# Fitting a minibinder to a polyketide cyclase

The surface covered by this binder is a largely nonpolar patch on a polyketide cyclase from Acidimicrobiales. A proline-rich loop lies beside a helix that displays aliphatic, aromatic and acidic side chains.

Target sequence: MAASFHSDRSWHFDVPPDQLWERVNATSEYPSWWPWLHEFDGTGPITEGSRWSCAVSPPLPYTVRFVIEFRRVFVGRAVESEISGDIAGWARLTIDDRPDGSSARLESALHPTNLLLRGVGSLARPLIEFGHDWILDEGRRQFVTRAFHD

Starting binder, 92 residues: QPLSNPEQRARFLRYMERYRDSFEQFADWYENRAGDEDFDDEDYSGLDFDELADSVDFDDPAQLFAFFFAYLRRGGSFEDFVEYVIRRYFPQ

All structures and binding outcomes here come from computation, and none has been measured. Each round applies one or more swaps to the baseline, meaning the best binder so far.

## Round 1

Problem: What does Phe65→Val, in the binder's third helix, do to predicted binding?

Solution: It is reduced, so Phe65 stays. The phenylalanine ring spans the target's Leu60, Pro61 and Leu127, whereas valine reaches only Leu127. Binder Ser22 picks up contact with target Leu60, but valine seems too short to bridge the target's loop and helix.

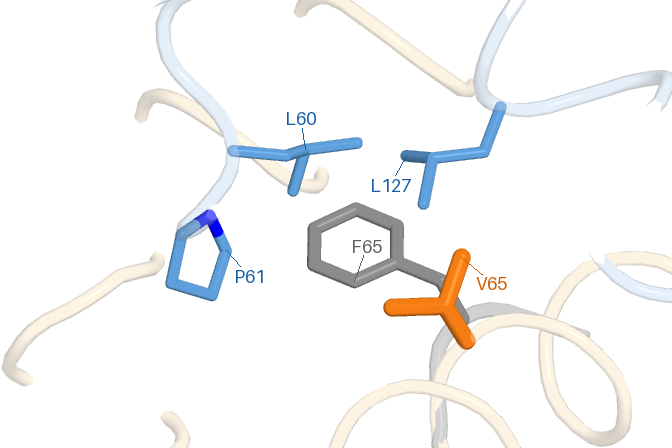
Phe65→Val, with the old side chain in gray, the new one in orange, and target Leu60, Pro61 and Leu127 in blue. In every panel, a dashed line is a polar contact in that particular model; the description keeps to bonds found in a majority of the models.

## Round 2

Problem: How does the binder fare with Pro61→Gly in its third helix?

Solution: It ranks higher and becomes the baseline. The binder's proline rested against the target's own Pro61, which glycine only grazes. Binder Tyr19 now meets target Pro59 and Leu60, while binder Tyr44 leaves target Arg125. Removing the rigid ring may let the first helix settle against the target's loop.

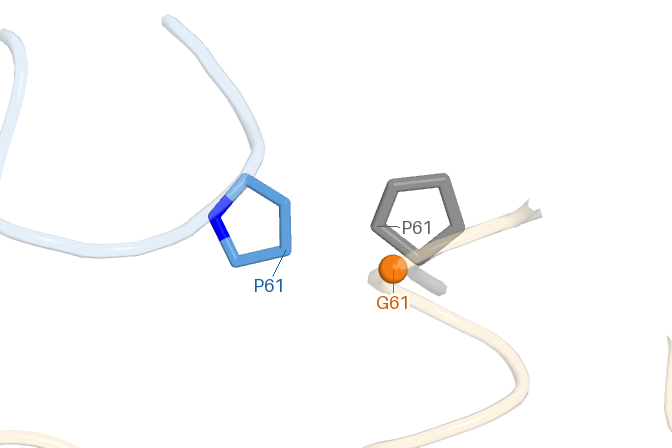
The binder's Pro61→Gly swap beside the target's Pro61.

## Round 3

Problem: Does Gln92→Asn, at the binder's C-terminus, affect the ranking?

Solution: The ranking is about the same, and the swap is dropped. Neither amide makes lasting contact with the target, so shortening this side chain probably matters little.

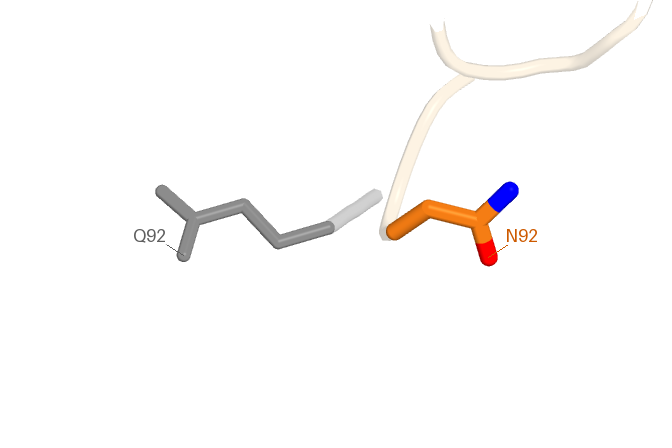
Gln92→Asn, with no target residue near enough to draw.

## Round 4

Problem: What follows from Arg33→Lys in the first helix?

Solution: Predicted binding is essentially unchanged, so the baseline keeps arginine. Arginine forms a salt bridge with target Glu129, and lysine forms one with target Asp133 instead. Either positive side chain appears to suit this acidic stretch.

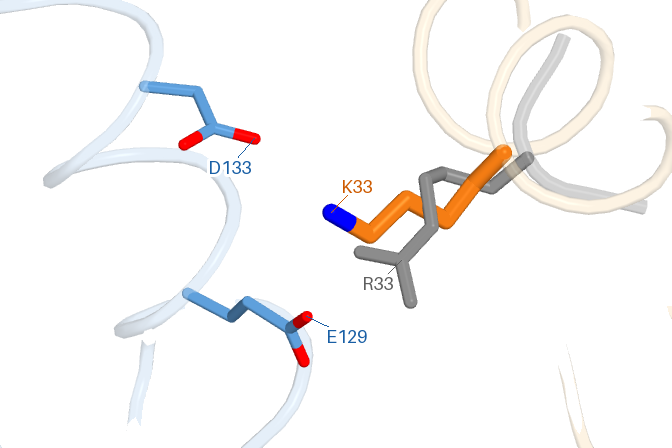
Arg33→Lys with target Glu129 and Asp133.

## Round 5

Problem: Where does Phe65→Met, in the third helix, rank against the baseline?

Solution: Far lower, and it is discarded. Methionine retains target Pro61 and Leu127 but misses Leu60, and binder Tyr19 loses target Pro59 and Leu60. Binder Ser22 gains some contact with target Pro59. Valine also missed Leu60, which suggests that the site needs phenylalanine's broad, flat shape as well as its nonpolar character.

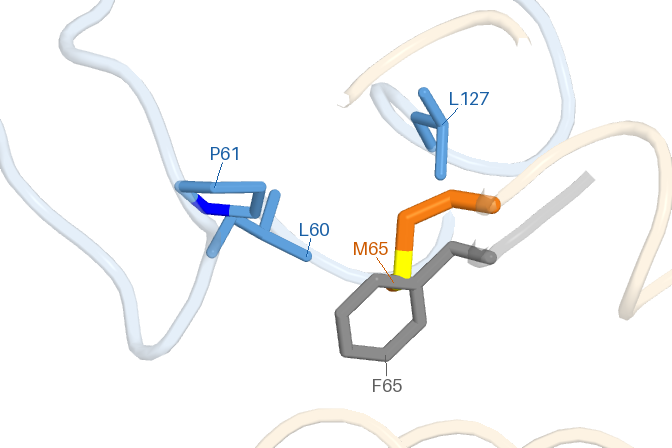
Phe65→Met among target Leu60, Pro61 and Leu127.

## Round 6

Problem: What is the effect of Asp21→Gly + Gly61→Pro + Ala62→Val, across the first and third helices?

Solution: The design is predicted to bind worse, and the baseline stands. Binder position 21 has no stable target partner either way. Val62 presses against target Val120 and Ala124, which alanine only brushed, and the restored proline again meets target Pro61. Despite gains at binder Arg33, Tyr44 and Leu52, Tyr19 loses target Pro59 and Leu60, reversing its gain in round 2. Glycine at 21 might also loosen the first helix, but the swaps' effects cannot be separated here.

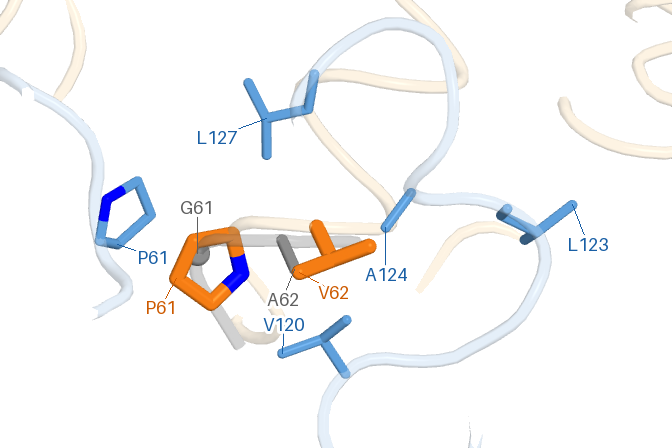
Gly61→Pro + Ala62→Val near target Pro61, Val120, Leu123, Ala124 and Leu127.

## Round 7

Problem: How does Ser22→Thr + Phe26→Leu + Ala66→Leu, also in the first and third helices, compare with the baseline?

Solution: It ranks about level and is not adopted. Thr22 keeps serine's hydrogen bond to the backbone of target Pro59 and adds packing against Pro59, Leu60 and Phe130. Leu66 covers target Leu123, Ala124 and Leu127, where alanine merely skimmed Leu123. However, Leu26 gives up target Pro126 and Leu127, keeping only Phe130. Binder Tyr19 also loses target Pro59 and Leu60, and binder Leu47 loses target Pro126. The gains and losses may cancel.

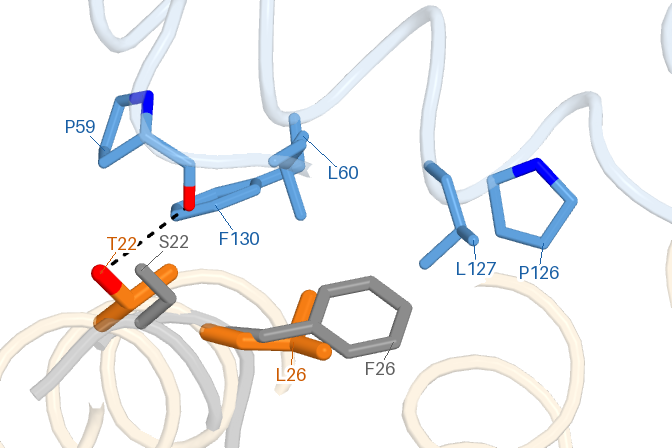
Ser22→Thr + Phe26→Leu with target Pro59, Leu60, Pro126, Leu127 and Phe130.

## Round 8

Problem: What happens with Phe26→Met in the first helix?

Solution: Predicted binding holds steady, and Phe26 remains. Methionine lies against target Pro126, Leu127 and Phe130, just as the ring does. Nonpolar reach seems sufficient here, in contrast to binder position 65.

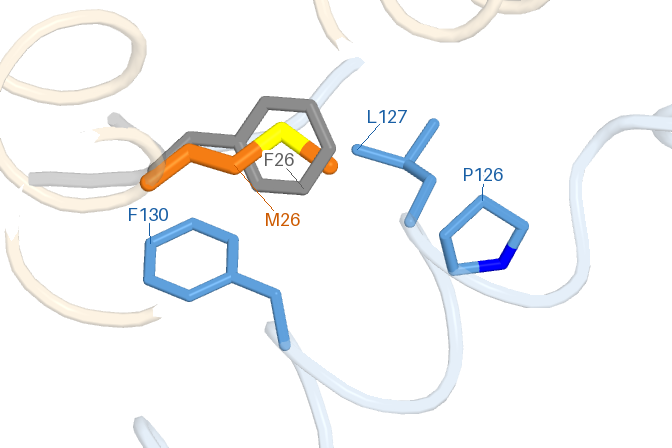
Phe26→Met beside target Pro126, Leu127 and Phe130.

## Round 9

Problem: How does predicted binding respond to Trp29→Lys in the first helix?

Solution: It is greatly reduced, so tryptophan stays. Trp29 lies across target Pro126, Glu129, Phe130 and Asp133 and donates a hydrogen bond to Asp133. Lysine keeps only Phe130. Hydrogen bonds from binder Gln25 to target Trp134 and from binder Tyr44 to target Glu129 also vanish, although other binder rings gain contact with target Pro61. Even beside acidic residues, a positive charge apparently cannot replace the wide indole ring.

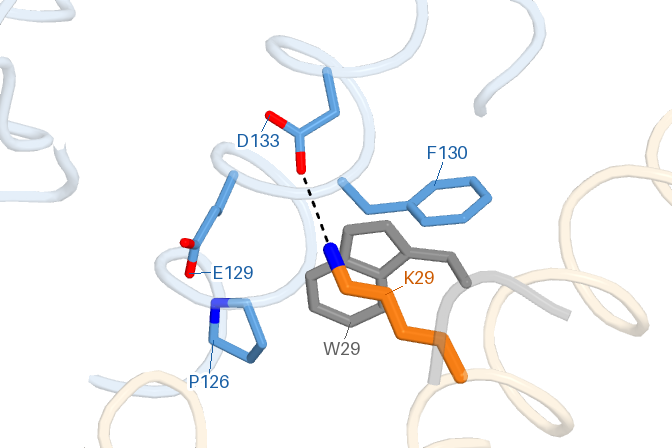
Trp29→Lys with target Pro126, Glu129, Phe130 and Asp133.

## Round 10

Problem: What comes of Arg33→Lys + Ala62→Val + Arg74→Gln, in the first and third helices?

Solution: The ranking hardly moves, and none of these swaps enters the baseline. Lys33 pairs with target Asp133 as well as Glu129. Val62 trades alanine's faint contacts for target Tyr62, and binder position 74 stays out of the interface. Binder Tyr19, Tyr44 and Leu52 gain nonpolar contacts, perhaps offset by the loss of the Gln25 and Tyr44 hydrogen bonds and of Leu47's contact with target Pro126.

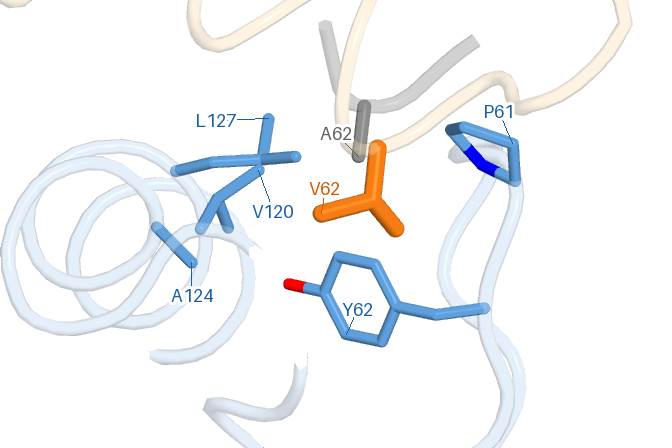
Ala62→Val near target Pro61, Tyr62, Val120, Ala124 and Leu127.

## Round 11

Problem: Where does Tyr15→Phe + Arg33→Lys + Arg74→Lys, in the same helices, place the design?

Solution: It ranks higher, and the whole set is carried forward. Phe15 sits against target Pro61, which tyrosine only grazed, and binder Tyr19 now reaches that proline too. Lys33 preserves the salt bridge to target Glu129, while neither residue at binder position 74 engages the target. Losing a hydroxyl may help the ring at 15 approach the nonpolar proline. Still, only Arg33→Lys has been tried alone, with no clear effect, so no single swap can take the credit.

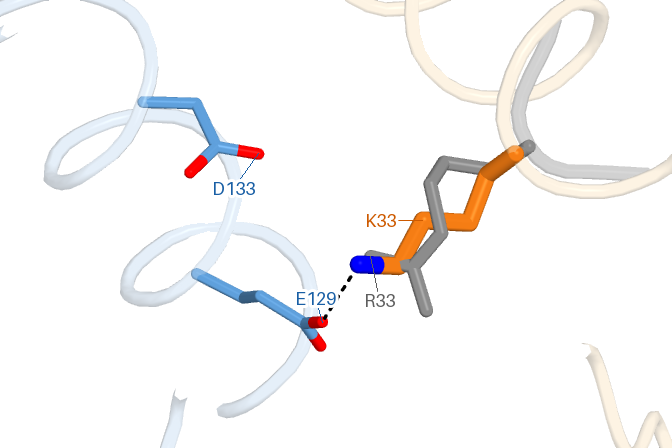
Arg33→Lys beside target Glu129 and Asp133.

## Round 12

Problem: What does Ala66→Val, in the third helix, do?

Solution: Predicted binding is improved, and valine joins the baseline. Alanine contacts target Leu123, and valine extends to Ala124 as well, plausibly filling a small nonpolar gap. Leucine also widened this contact in round 7, but the accompanying swaps obscure its own effect.

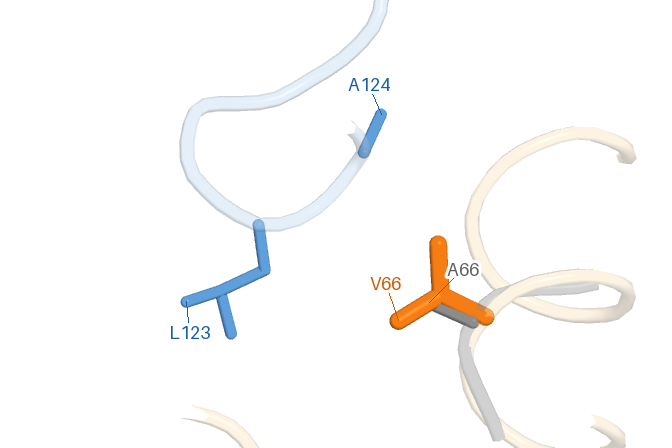
Ala66→Val with target Leu123 and Ala124.

## Round 13

Problem: How does the binder fare with Gly61→Ile in its third helix?

Solution: It is predicted to bind far worse, so glycine is retained. Isoleucine makes fuller contact with target Pro61, and binder Tyr44 regains target Arg125. Yet binder Tyr19 loses target Pro59 and Leu60, and binder Phe26 loses target Leu127. Like proline, isoleucine may act as a wedge, touching the target while holding other side chains away.

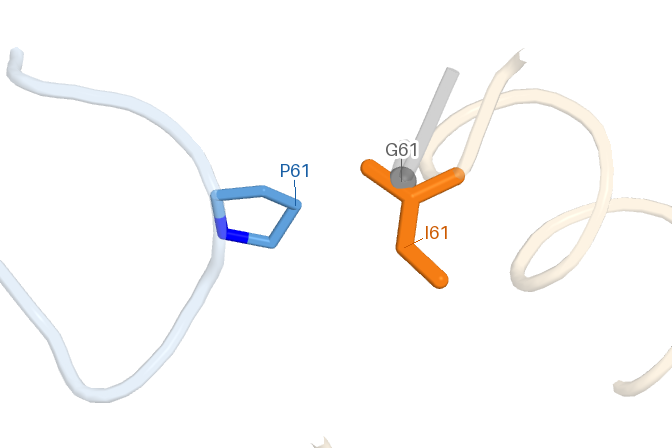
The binder's Gly61→Ile swap next to the target's Pro61.

## Round 14

Problem: What is the result of Trp29→Arg in the first helix?

Solution: The design ranks much lower and is set aside. Arginine keeps target Phe130 and forms a salt bridge with Asp137, but loses tryptophan's contacts with Glu129 and Asp133, including the hydrogen bond. Binder Phe26 also parts from target Leu127. As with lysine, a flexible charged chain seems a poor substitute for the ring.

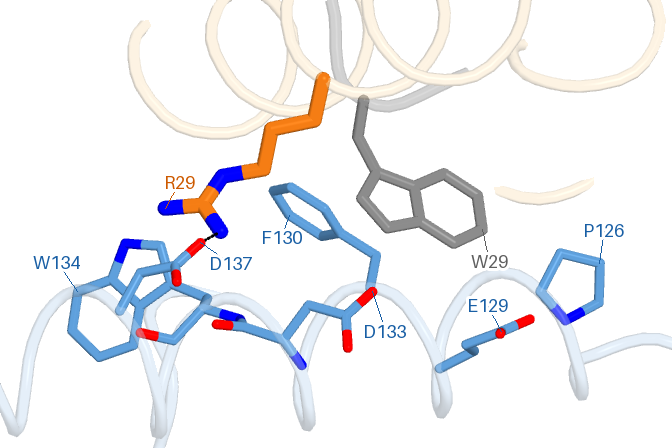
Trp29→Arg among target Pro126, Glu129, Phe130, Asp133, Trp134 and Asp137.

## Round 15

Problem: On its own, how does Ala62→Val in the third helix compare with the baseline?

Solution: It ranks about the same, so alanine stays. Alanine touches target Val120, and valine adds target Pro61, Tyr62 and Leu127. The contacts do not explain why this wider coverage brings no predicted benefit.

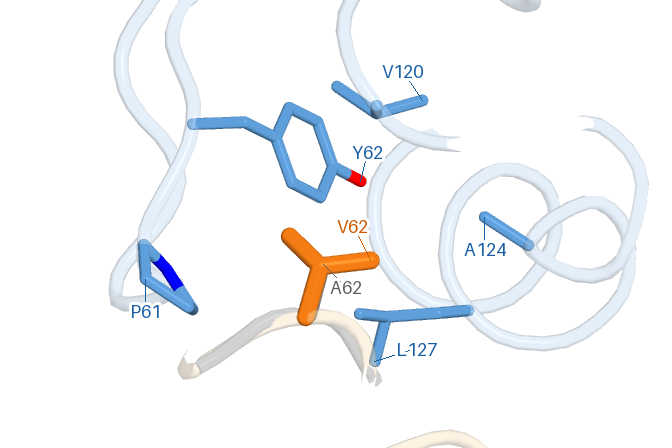
Ala62→Val with target Pro61, Tyr62, Val120, Ala124 and Leu127.

## Round 16

Problem: How does Gly35→Asp, in the first helix, affect predicted binding?

Solution: It is effectively unchanged, and the baseline stands. Neither residue has a persistent target contact, so the added negative charge probably lies clear of the interface.

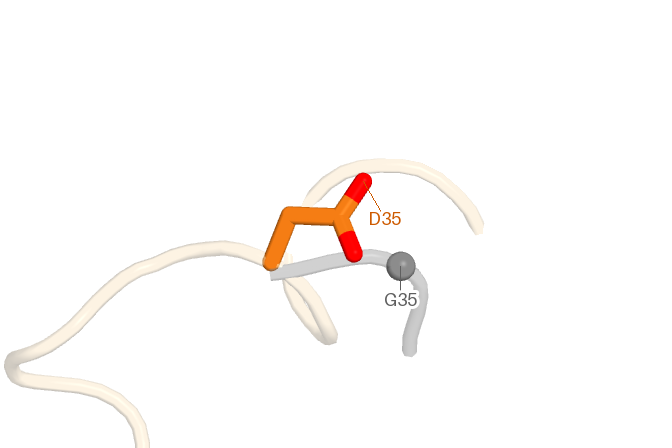
Gly35→Asp, with no target residue close enough to show.

## Round 17

Problem: What follows from Met16→Val in the first helix?

Solution: The design ranks roughly level with the baseline, which keeps Met16. Neither side chain consistently touches the target, and the smaller, branched one appears to be tolerated.

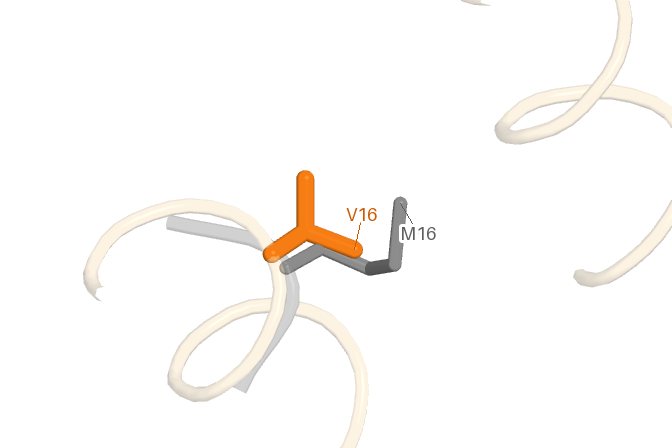
Met16→Val, with no target residue within drawing range.

## The final design

The best design is the one from round 12, carrying Tyr15→Phe + Arg33→Lys + Pro61→Gly + Ala66→Val + Arg74→Lys. It ranks far higher than the start, and its interface is predicted with confidence.

Final sequence: QPLSNPEQRARFLRFMERYRDSFEQFADWYENKAGDEDFDDEDYSGLDFDELADSVDFDDGAQLFVFFFAYLRKGGSFEDFVEYVIRRYFPQ

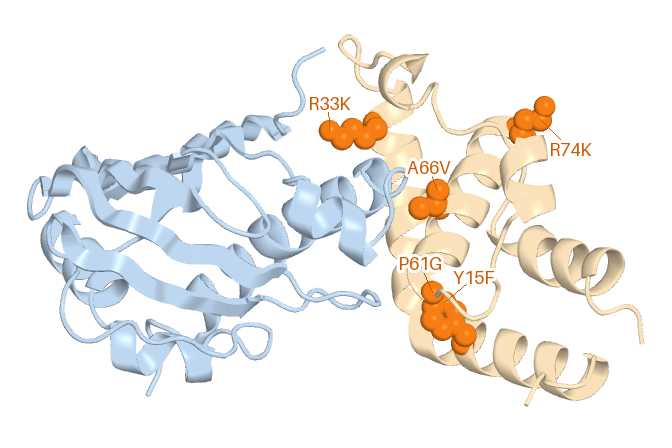
The whole final complex, with the target in pale blue, the binder in pale orange, and side chains that differ from the start as orange spheres.

## What this target wants from a binder

The predictions favor aromatic anchors at binder positions 29 and 65. Trp29 covers the target helix around Phe130 and hydrogen bonds to Asp133, while Phe65 links the target's Leu60 and Pro61 to its Leu127. They also favor glycine at binder position 61, apparently to leave room for Tyr19 on the target's loop, and valine at 66, against target Leu123 and Ala124.

Binder position 26 accepts phenylalanine or methionine, and 33 accepts arginine or lysine. In the final model, binder Ser22, Gln25 and Tyr44 hydrogen bond to the target's Pro59 backbone, Trp134 and Glu129 respectively, though none was varied alone.

The predictions disfavor lysine or arginine at binder position 29, valine or methionine at 65, and proline or isoleucine at 61. Single swaps outside the interface make little difference, and added bulk is best avoided where it costs other side chains their hold on the target.